The target is the ribosomal processing cysteine protease Prp from Bacillota: MTKVEFFQDKKSNILGYIIDGHTGYDEYGKDIVCAAVSVLAQTGVISLQRNLKLENLTCVIKDGYIQVELPKKINDDDFKNAQIVLKTVLVGIESIMESYSGYITLKYREV

The starting binder is a 113-residue nanobody: DVQLQASGGGSVQAGGSLRLSCVASQNIRSLVSIGWYRQVPGSQRERVALIWIADTDDAGSVEGRFTISRDNAKNSIYLQMNNLKPEDSAVYYCRALYGQLYWGQGTQVTVSS

Backbone model:
């Protein structure tokens, strides 16, 4: 079971995410789900870094674990563009869940 | 677990309108998404309309005939269906995402010529 949490503020803006693939038992289809989630999550990080040029991201990437958080000091335009990137990852995760029910848990965490 | 109770289905002549309701067992603001899907026998469920709680928009239109809306105070979402056509006949399901996907039991919509 891959755990996915998106950080949100009180206005429902997305501030980052954590993906932890170390939970649950290996089953047929788990490797496909882990690979799909990993590519989505890493693409989100790379897009924030390369496309938006956000330099002060909190970012932890290690085997089976990805965490990214937007900088606390971020201008309005970059924040708005980051919402598009982060929501794209969210939409991708939900799309995987429609085809592979029971392999992912997805929640918000209010910070 | 999220429990979803859908209602408002029924029979209507082509060109008519129906309003579907779905009541969630918990605060809608805590969900990742909530919306409507429909299914005809022998087909996969298809998305009709979806609210992402992270969106600033509280309502959306799929084809201009259907409008989704929410009422956070009542933990409810609605699907307003106008100018209904026979091909809109299906079982309509409410779906929520919170940890996992949760489905309501569905409500039948039948549109006759």
């Amino acid at each position: 079971m891959t755990k996915v949490e998106f950080f949100q503020d009180k206005k429902s803006n997305i501030l980052g995410y954590i993906i932890d693939g170390h939970t649950g038992y290996d089953e047929y289809g788990k490797d496909i789900v882990c690979a799909a989630v990993s590519v989505l999550a890493q693409t989100g990080v790379i897009s924030l870094q390369r496309n938006l040029k956000l330099e002060n991201l909190t970012c932890v990437i290690k085997d089976g674990y990805i965490q990214v958080e937007l900088p606390k000091k971020i201008n309005d335009d970059d924040f708005k563009n980051a919402q598009i990137v982060l929501k794209t990852v969210l939409v991708g995760i939900e799309s995987i869940m429609e085809s592979y029910s029971g392999y992912i848990t997805l929640k918000y965490r209010e910070v | 677990d999220v429990q979803l109770q859908a209602s408002g289905g029924g029979s209507v002549q082509a060109g008519g309108s129906l309003r579907l309701s779905c009541v969630a067992s918990q605060n809608i603001r805590s969900l990742v998404s909530i919306g409507w899907y429909r299914q005809v026998p022998g087909s996969q469920r298809e998305r009709v309309a979806l609210i992402w709680i992270a969106d600033t928009d509280d309502a959306g239109s799929v084809e201009g005939r259907f409008t989704i809306s929410r009422d956070n105070a009542k933990n409810s979402i609605y699907l307003q269906m106008n100018n209904l056509k026979p091909e809109d006949s299906a079982v309509y399901y409410c779906r929520a995402l919170y940890g996992q996907l949760y489905w309501g039991q569905g409500t039948q919509v039948t549109v006759s010529s």

The site combines a helical face of the target (K87, L90, V91, E94, M97, E98) with a neighboring strand (I104 to Y108). The nanobody's V32 rests against that strand, and its G99 makes a backbone hydrogen bond with target L106. Binder W52, L97 and L101 lie along the helix, while R47, R95 and D55 form salt bridges there.

Every structure and binding effect here is computed, not measured. Numbering is sequential along each chain, with no antibody scheme. Substitutions are always in the binder, and each step is compared with the best design so far.

Is predicted binding gained or reduced with L31Y+W52L+L101V? L31 in CDR1 grazes target Y108, W52 in CDR2 covers L90, V91 and E94, and L101 in CDR3 leans on M97. It is reduced, and the variant can't be placed reliably. Shrinking two contact residues may cost hydrophobic surface, but the three effects can't be separated.

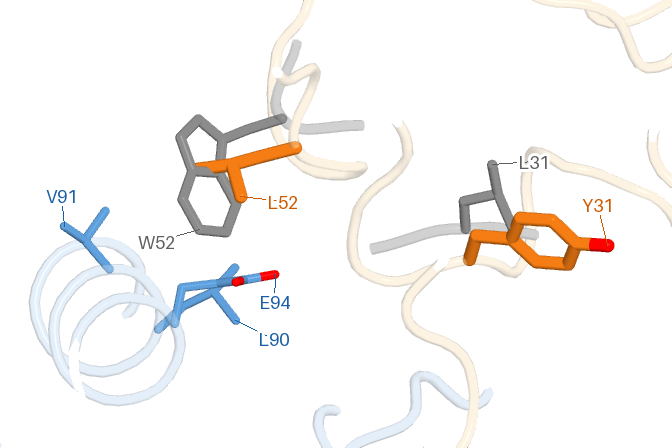
W52L and L31Y near target L90, V91 and E94, with old side chains gray, new ones orange and target residues blue. The close-ups each come from a single predicted structure, whose polar contacts are dashed; the description keeps to bonds found in a majority of the models.

Is modelled binding better after V32F, or not? V32, in CDR1, sits against target L106, K107 and Y108. It's worse, and the binding position becomes uncertain. The ring may not fit among its present neighbors.

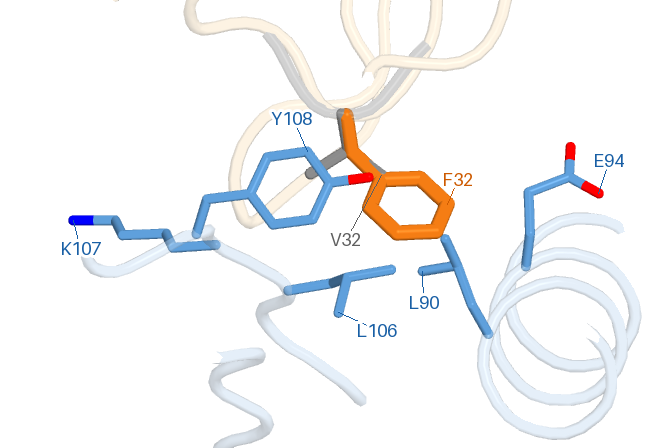
V32F overlaid on the earlier pose, near target L90, E94 and L106 to Y108.

Does the I53G variant gain or lose predicted affinity? I53, in CDR2, only brushes target S12 and Y108. It gains, and I53G is carried forward. The glycine itself hardly touches the target, but binder S33 and W52 now hydrogen-bond to E94, and V32's backbone bonds to Y108. Binder R47 loses its bridge to E94, and Y37 no longer rests on E98. Removing the side chain probably lets the loops settle differently.

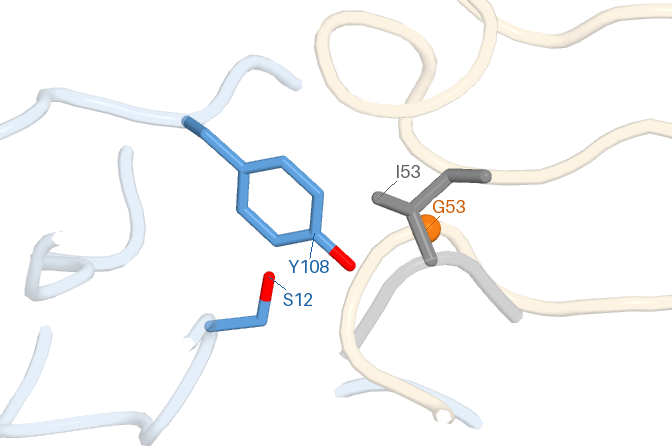
I53G near target S12 and Y108.

With G53 in place, is computed binding gained or reduced with V32F? The valine now contacts target L106 and K107 and holds that backbone bond to Y108. It is sharply reduced, with no dependable placement. G53 alone evidently doesn't accommodate the ring.

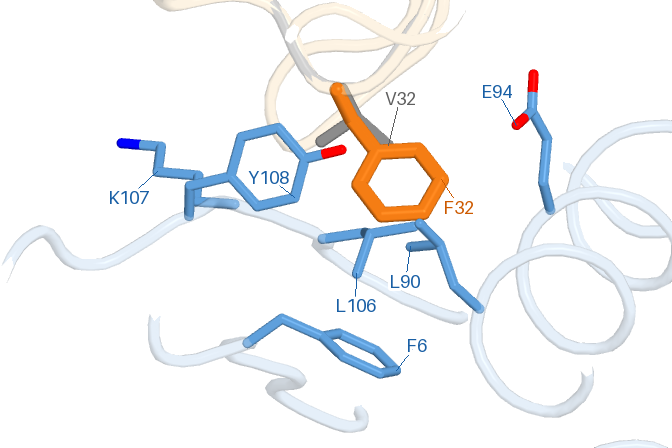
V32F overlaid on the earlier pose, near target F6, L90, E94 and L106 to Y108.

Is binding expected to improve after L31R+A54L+R95S+L97M, or not? L31 and A54 skim the area around target Y108. In CDR3, R95 bridges E94 and E98, and L97 touches E94, M97 and L106. It's much worse, and the complex is left uncertain. Losing arginine's charge beside two glutamates is a plausible cause, though not an isolated one.

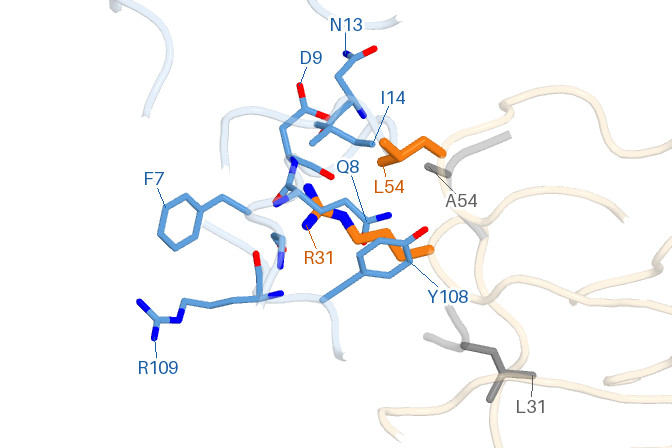
A54L and L31R overlaid on the earlier pose, near target F6 to D9, N13, I14 and Y108.

Does V32F+W52R+L97I gain or lose modelled affinity? V32 lies on the target strand, W52 covers L90 and V91 and bonds to E94, and L97 spans helix and strand. It gains, and all three are kept. F32 reaches target L90 as well as L106 to Y108, R52 touches L90 and forms a salt bridge with E94, and I97 holds M97 and L106. Binder R47 switches from E98 to E94, while S33 and R95 let go of E94.

Since V32F alone was worse twice, its partners seem to matter. Perhaps replacing the bulky tryptophan frees room for the ring, although L97I may also contribute.

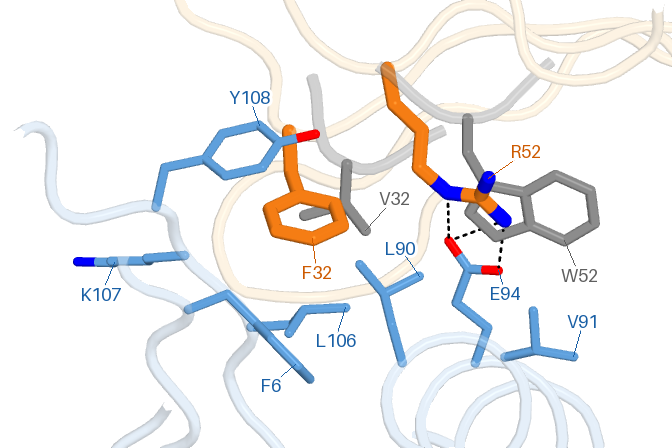
V32F and W52R near target F6, L90, V91, E94 and L106 to Y108.

Is predicted binding gained or reduced with Q100E? This CDR3 glutamine lightly touches target M1, M97, G102, I104 and T105. Neither; it's about the same, so Q100 stays. Glutamate makes the same faint contacts, apparently without a strong partner for its charge.

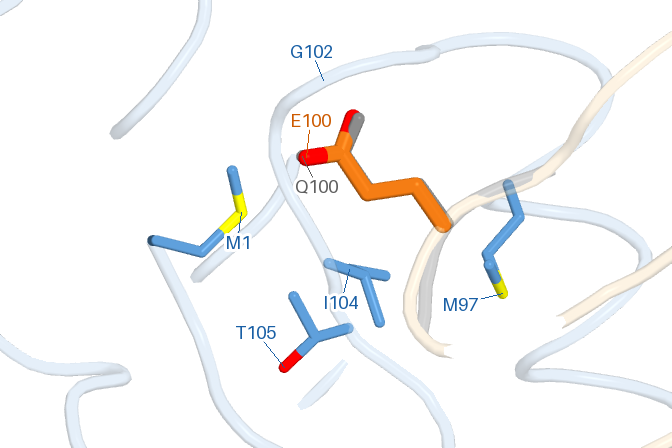
Q100E near target M1, M97, G102, I104 and T105.

Is computed binding better after F32N, or not? The ring nestles against target L90 and L106 to Y108. It's far worse. Asparagine keeps only Y108, and binder R47 loses its bridge to E94. A small polar side chain likely leaves this hydrophobic patch unfilled.

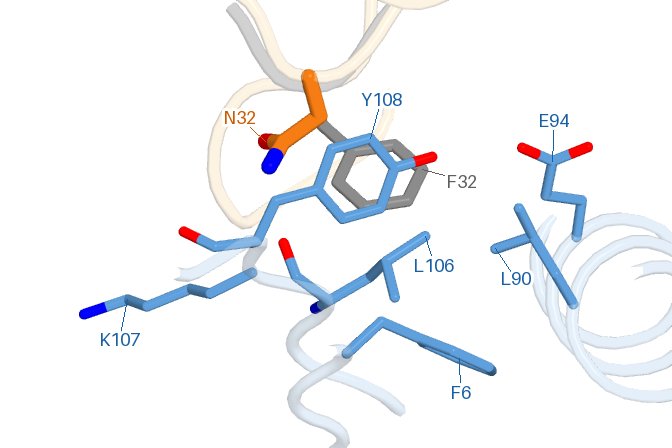
F32N near target F6, L90, E94 and L106 to Y108.

Does S33I+R52H+G53A+R95P gain or lose expected affinity? S33 grazes target E94, R52 and R95 bridge E94 and E98 respectively, and G53 has no lasting contact. It loses. The nanobody shifts, with its R29 bonding to target Q8, D9 and K10, while positions 33, 52 and 95 disengage. Removing both arginines probably loosens the hold on the acidic helix, though the other two changes may share the blame.

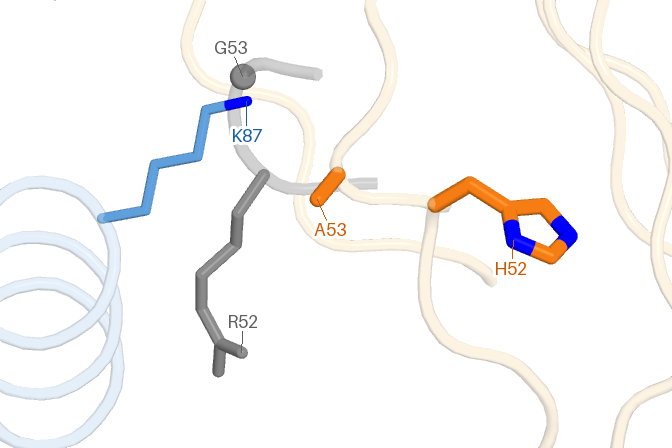
R52H and G53A near target K87, with the old binder overlaid on the new pose.

Is modelled binding gained or reduced with L101G? The leucine lies across target M97 and E98. It is greatly reduced, and no trustworthy arrangement emerges. Glycine removes that nonpolar contact and may also make CDR3 floppier.

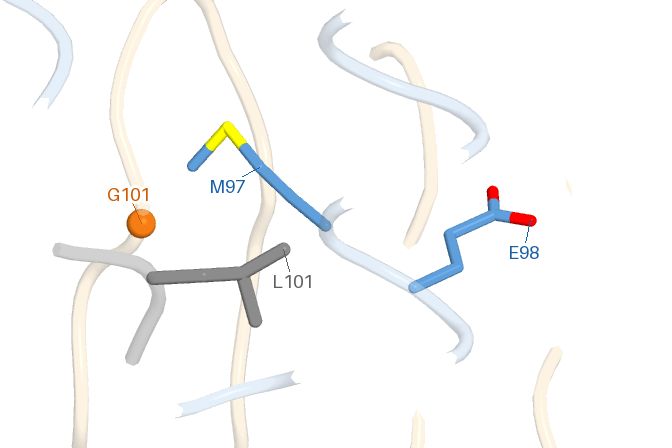
L101G near target M97 and E98.

Is predicted binding better after S30E+I34M+Q100E, or not? S30 and I34 in CDR1 have no stable target contact, and Q100 has only light ones. It's essentially unchanged, and none is kept. The new residues engage no more than the old ones did.

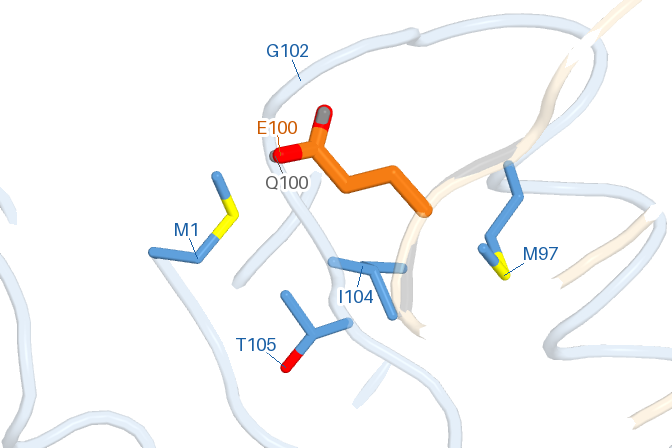
Q100E beside target M1, M97, G102, I104 and T105.

Does R29S+S30E+L31A+Q100E gain or lose computed affinity? R29 and S30 stay clear of the target, L31 brushes Y108, and Q100 sits loosely near M97. It gains, and all four are carried forward. None makes a firm new contact, though binder R95 takes over R47's bridge to E94. The earlier neutral results with S30E and Q100E point toward R29S or L31A, but neither is tested alone, and the contacts offer little explanation.

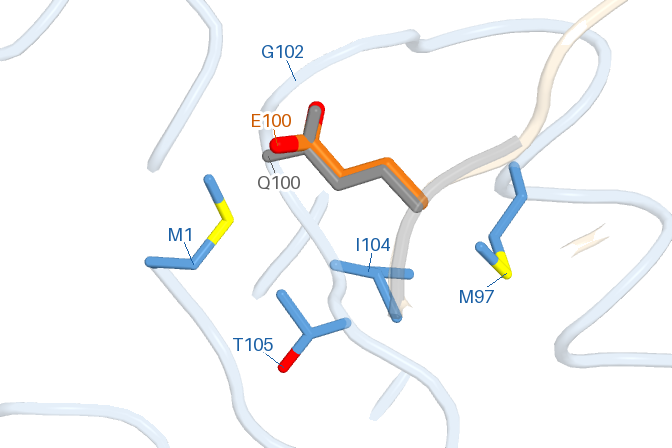
Q100E next to target M1, M97, G102, I104 and T105.

Is expected binding gained or reduced with F32Y+S33N+R52A+L101F? F32 now reaches target F6 too, S33 skims E94, R52 meets L90 and E94, and L101 covers M97 and E98. It is heavily reduced, leaving the placement in doubt. Three well-engaged residues change at once, so the lost arginine is only one suspect.

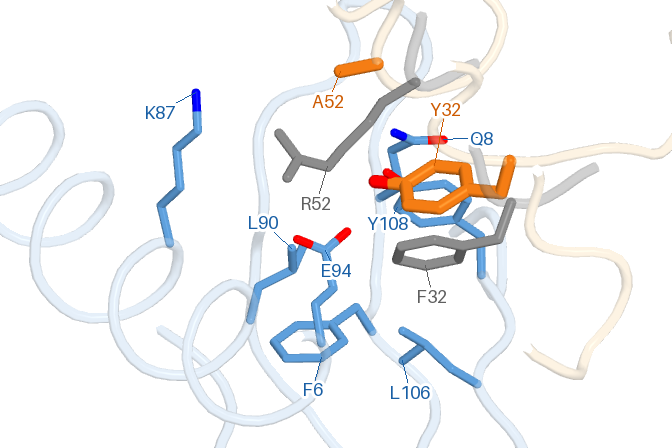
F32Y and R52A overlaid on the earlier pose, near target F6, K87, L90, E94, L106 and Y108.

Is modelled binding better after F32Y+L50G+D57E+E100D, or not? F32 fills its hydrophobic patch, L50 in CDR2 grazes target E94, D57 makes no steady contact, and E100 makes slight ones. It's worse. Y32 hydrogen-bonds to target Q8 but loses F6, and binder R52 loses its bridge to E94. The new bond may not repay those losses, which could stem from any of the substitutions.

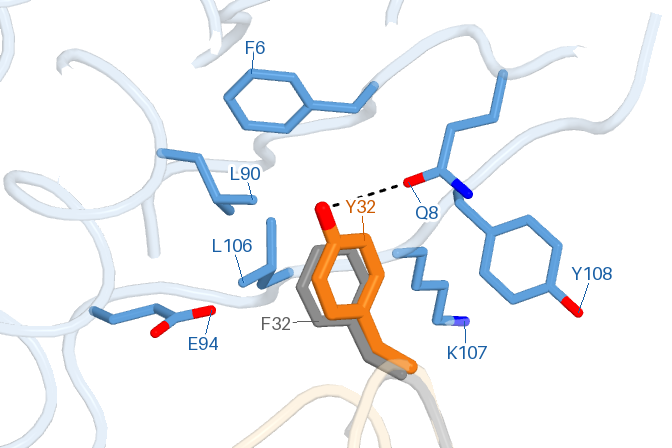
F32Y near target F6, Q8, L90, E94 and L106 to Y108.

Does F32W+I97V+G99R gain or lose predicted affinity? F32 and I97 both touch target L106, and G99 in CDR3 pairs with its backbone. It loses a great deal, with no convincing docked position. Tryptophan may crowd the patch, or arginine may disturb the backbone pairing.

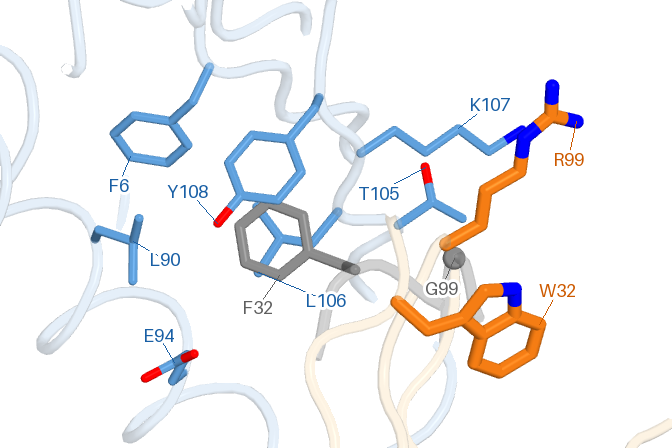
G99R and F32W overlaid on the earlier pose, near target F6, L90, E94 and T105 to Y108.

Is computed binding gained or reduced with D58Y? This CDR2 aspartate has no regular contact with the target. It is gained, and D58Y is kept. Tyrosine doesn't engage the target either, but binder S33 regains its hydrogen bond to E94, and A54's backbone bonds to S12. The effect looks indirect, perhaps through the shape of CDR2.

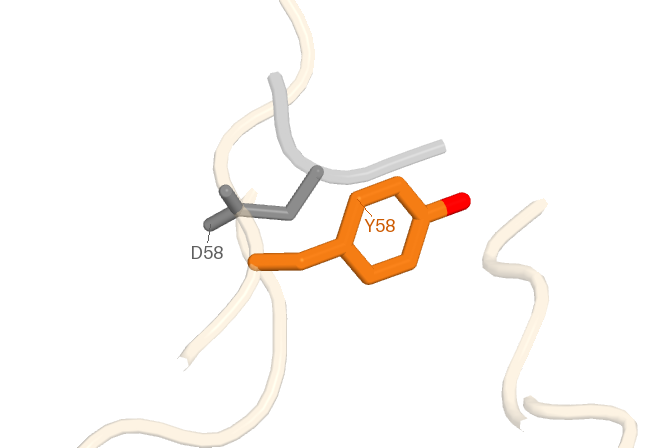
D58Y, with no target residue close enough to draw.

Is binding expected to be better after I97Y, or not? The isoleucine sits among target E94, M97 and L106. It's much worse, and the binder's position is unresolved. This spot takes leucine or isoleucine, so tyrosine is probably too large.

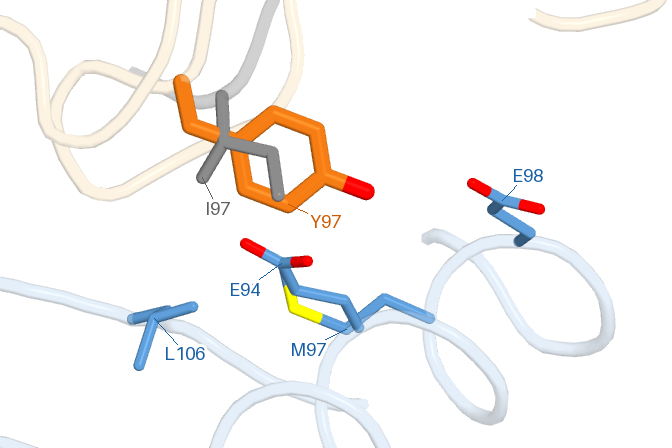
I97Y near target E94, M97, E98 and L106.

Does D55G+R95E+L101V gain or lose modelled affinity? D55 in CDR2 bridges target K87, R95 bridges E94 and E98, and L101 rests on M97 and E98. It loses badly, with no reliable fit. Putting a glutamate beside two others should be repulsive, though the other substitutions also remove or shrink contacting side chains.

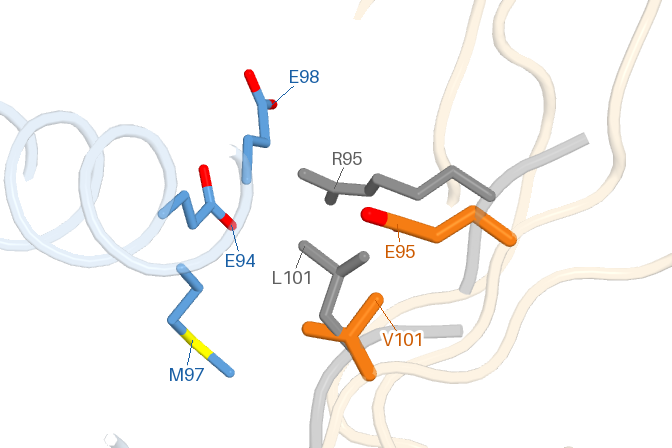
L101V and R95E near target E94, M97 and E98.

The best design overall carries R29S+S30E+L31A+V32F+W52R+I53G+D58Y+L97I+Q100E. Its interface is modelled with confidence, and its predicted binding is far better than at the start.

Its sequence: DVQLQASGGGSVQAGGSLRLSCVASQNISEAFSIGWYRQVPGSQRERVALIRGADTDYAGSVEGRFTISRDNAKNSIYLQMNNLKPEDSAVYYCRAIYGELYWGQGTQVTVSS

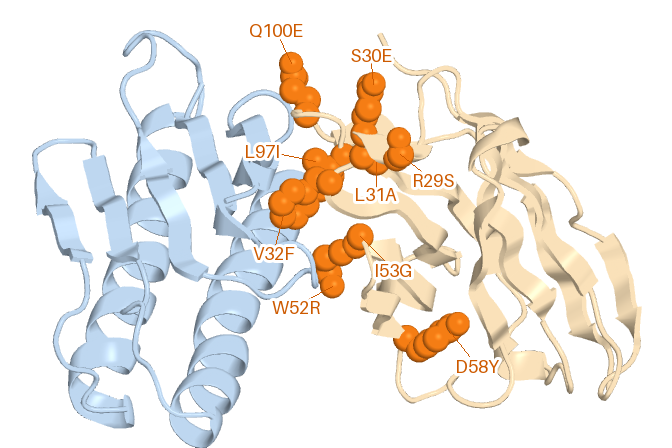
The final complex, target pale blue and binder pale orange, with side chains that differ from the start as orange spheres.

For this target, the predictions favor a hydrophobic center bordered by complementary charges. Binder position 32 does best with phenylalanine against target F6, L90 and L106 to Y108, but only alongside R52 and I97. Positions 97 and 101 suit mid-sized aliphatic side chains around target M97, and G99 keeps the backbone pairing with L106.

Arginines at 52 and 95 meet target E94, with R95 also reaching E98. Binder S33 and Y37 add hydrogen bonds to those glutamates, and D55 pairs with K87, although the evidence for these charged and polar residues comes from contacts and combined substitutions. Glycine at 53 and tyrosine at 58 appear to help indirectly.

The predictions argue against a small polar residue at 32, a bulky ring at 97, stripping the side chain from 101, and combinations that take away the positive charges facing the acidic helix.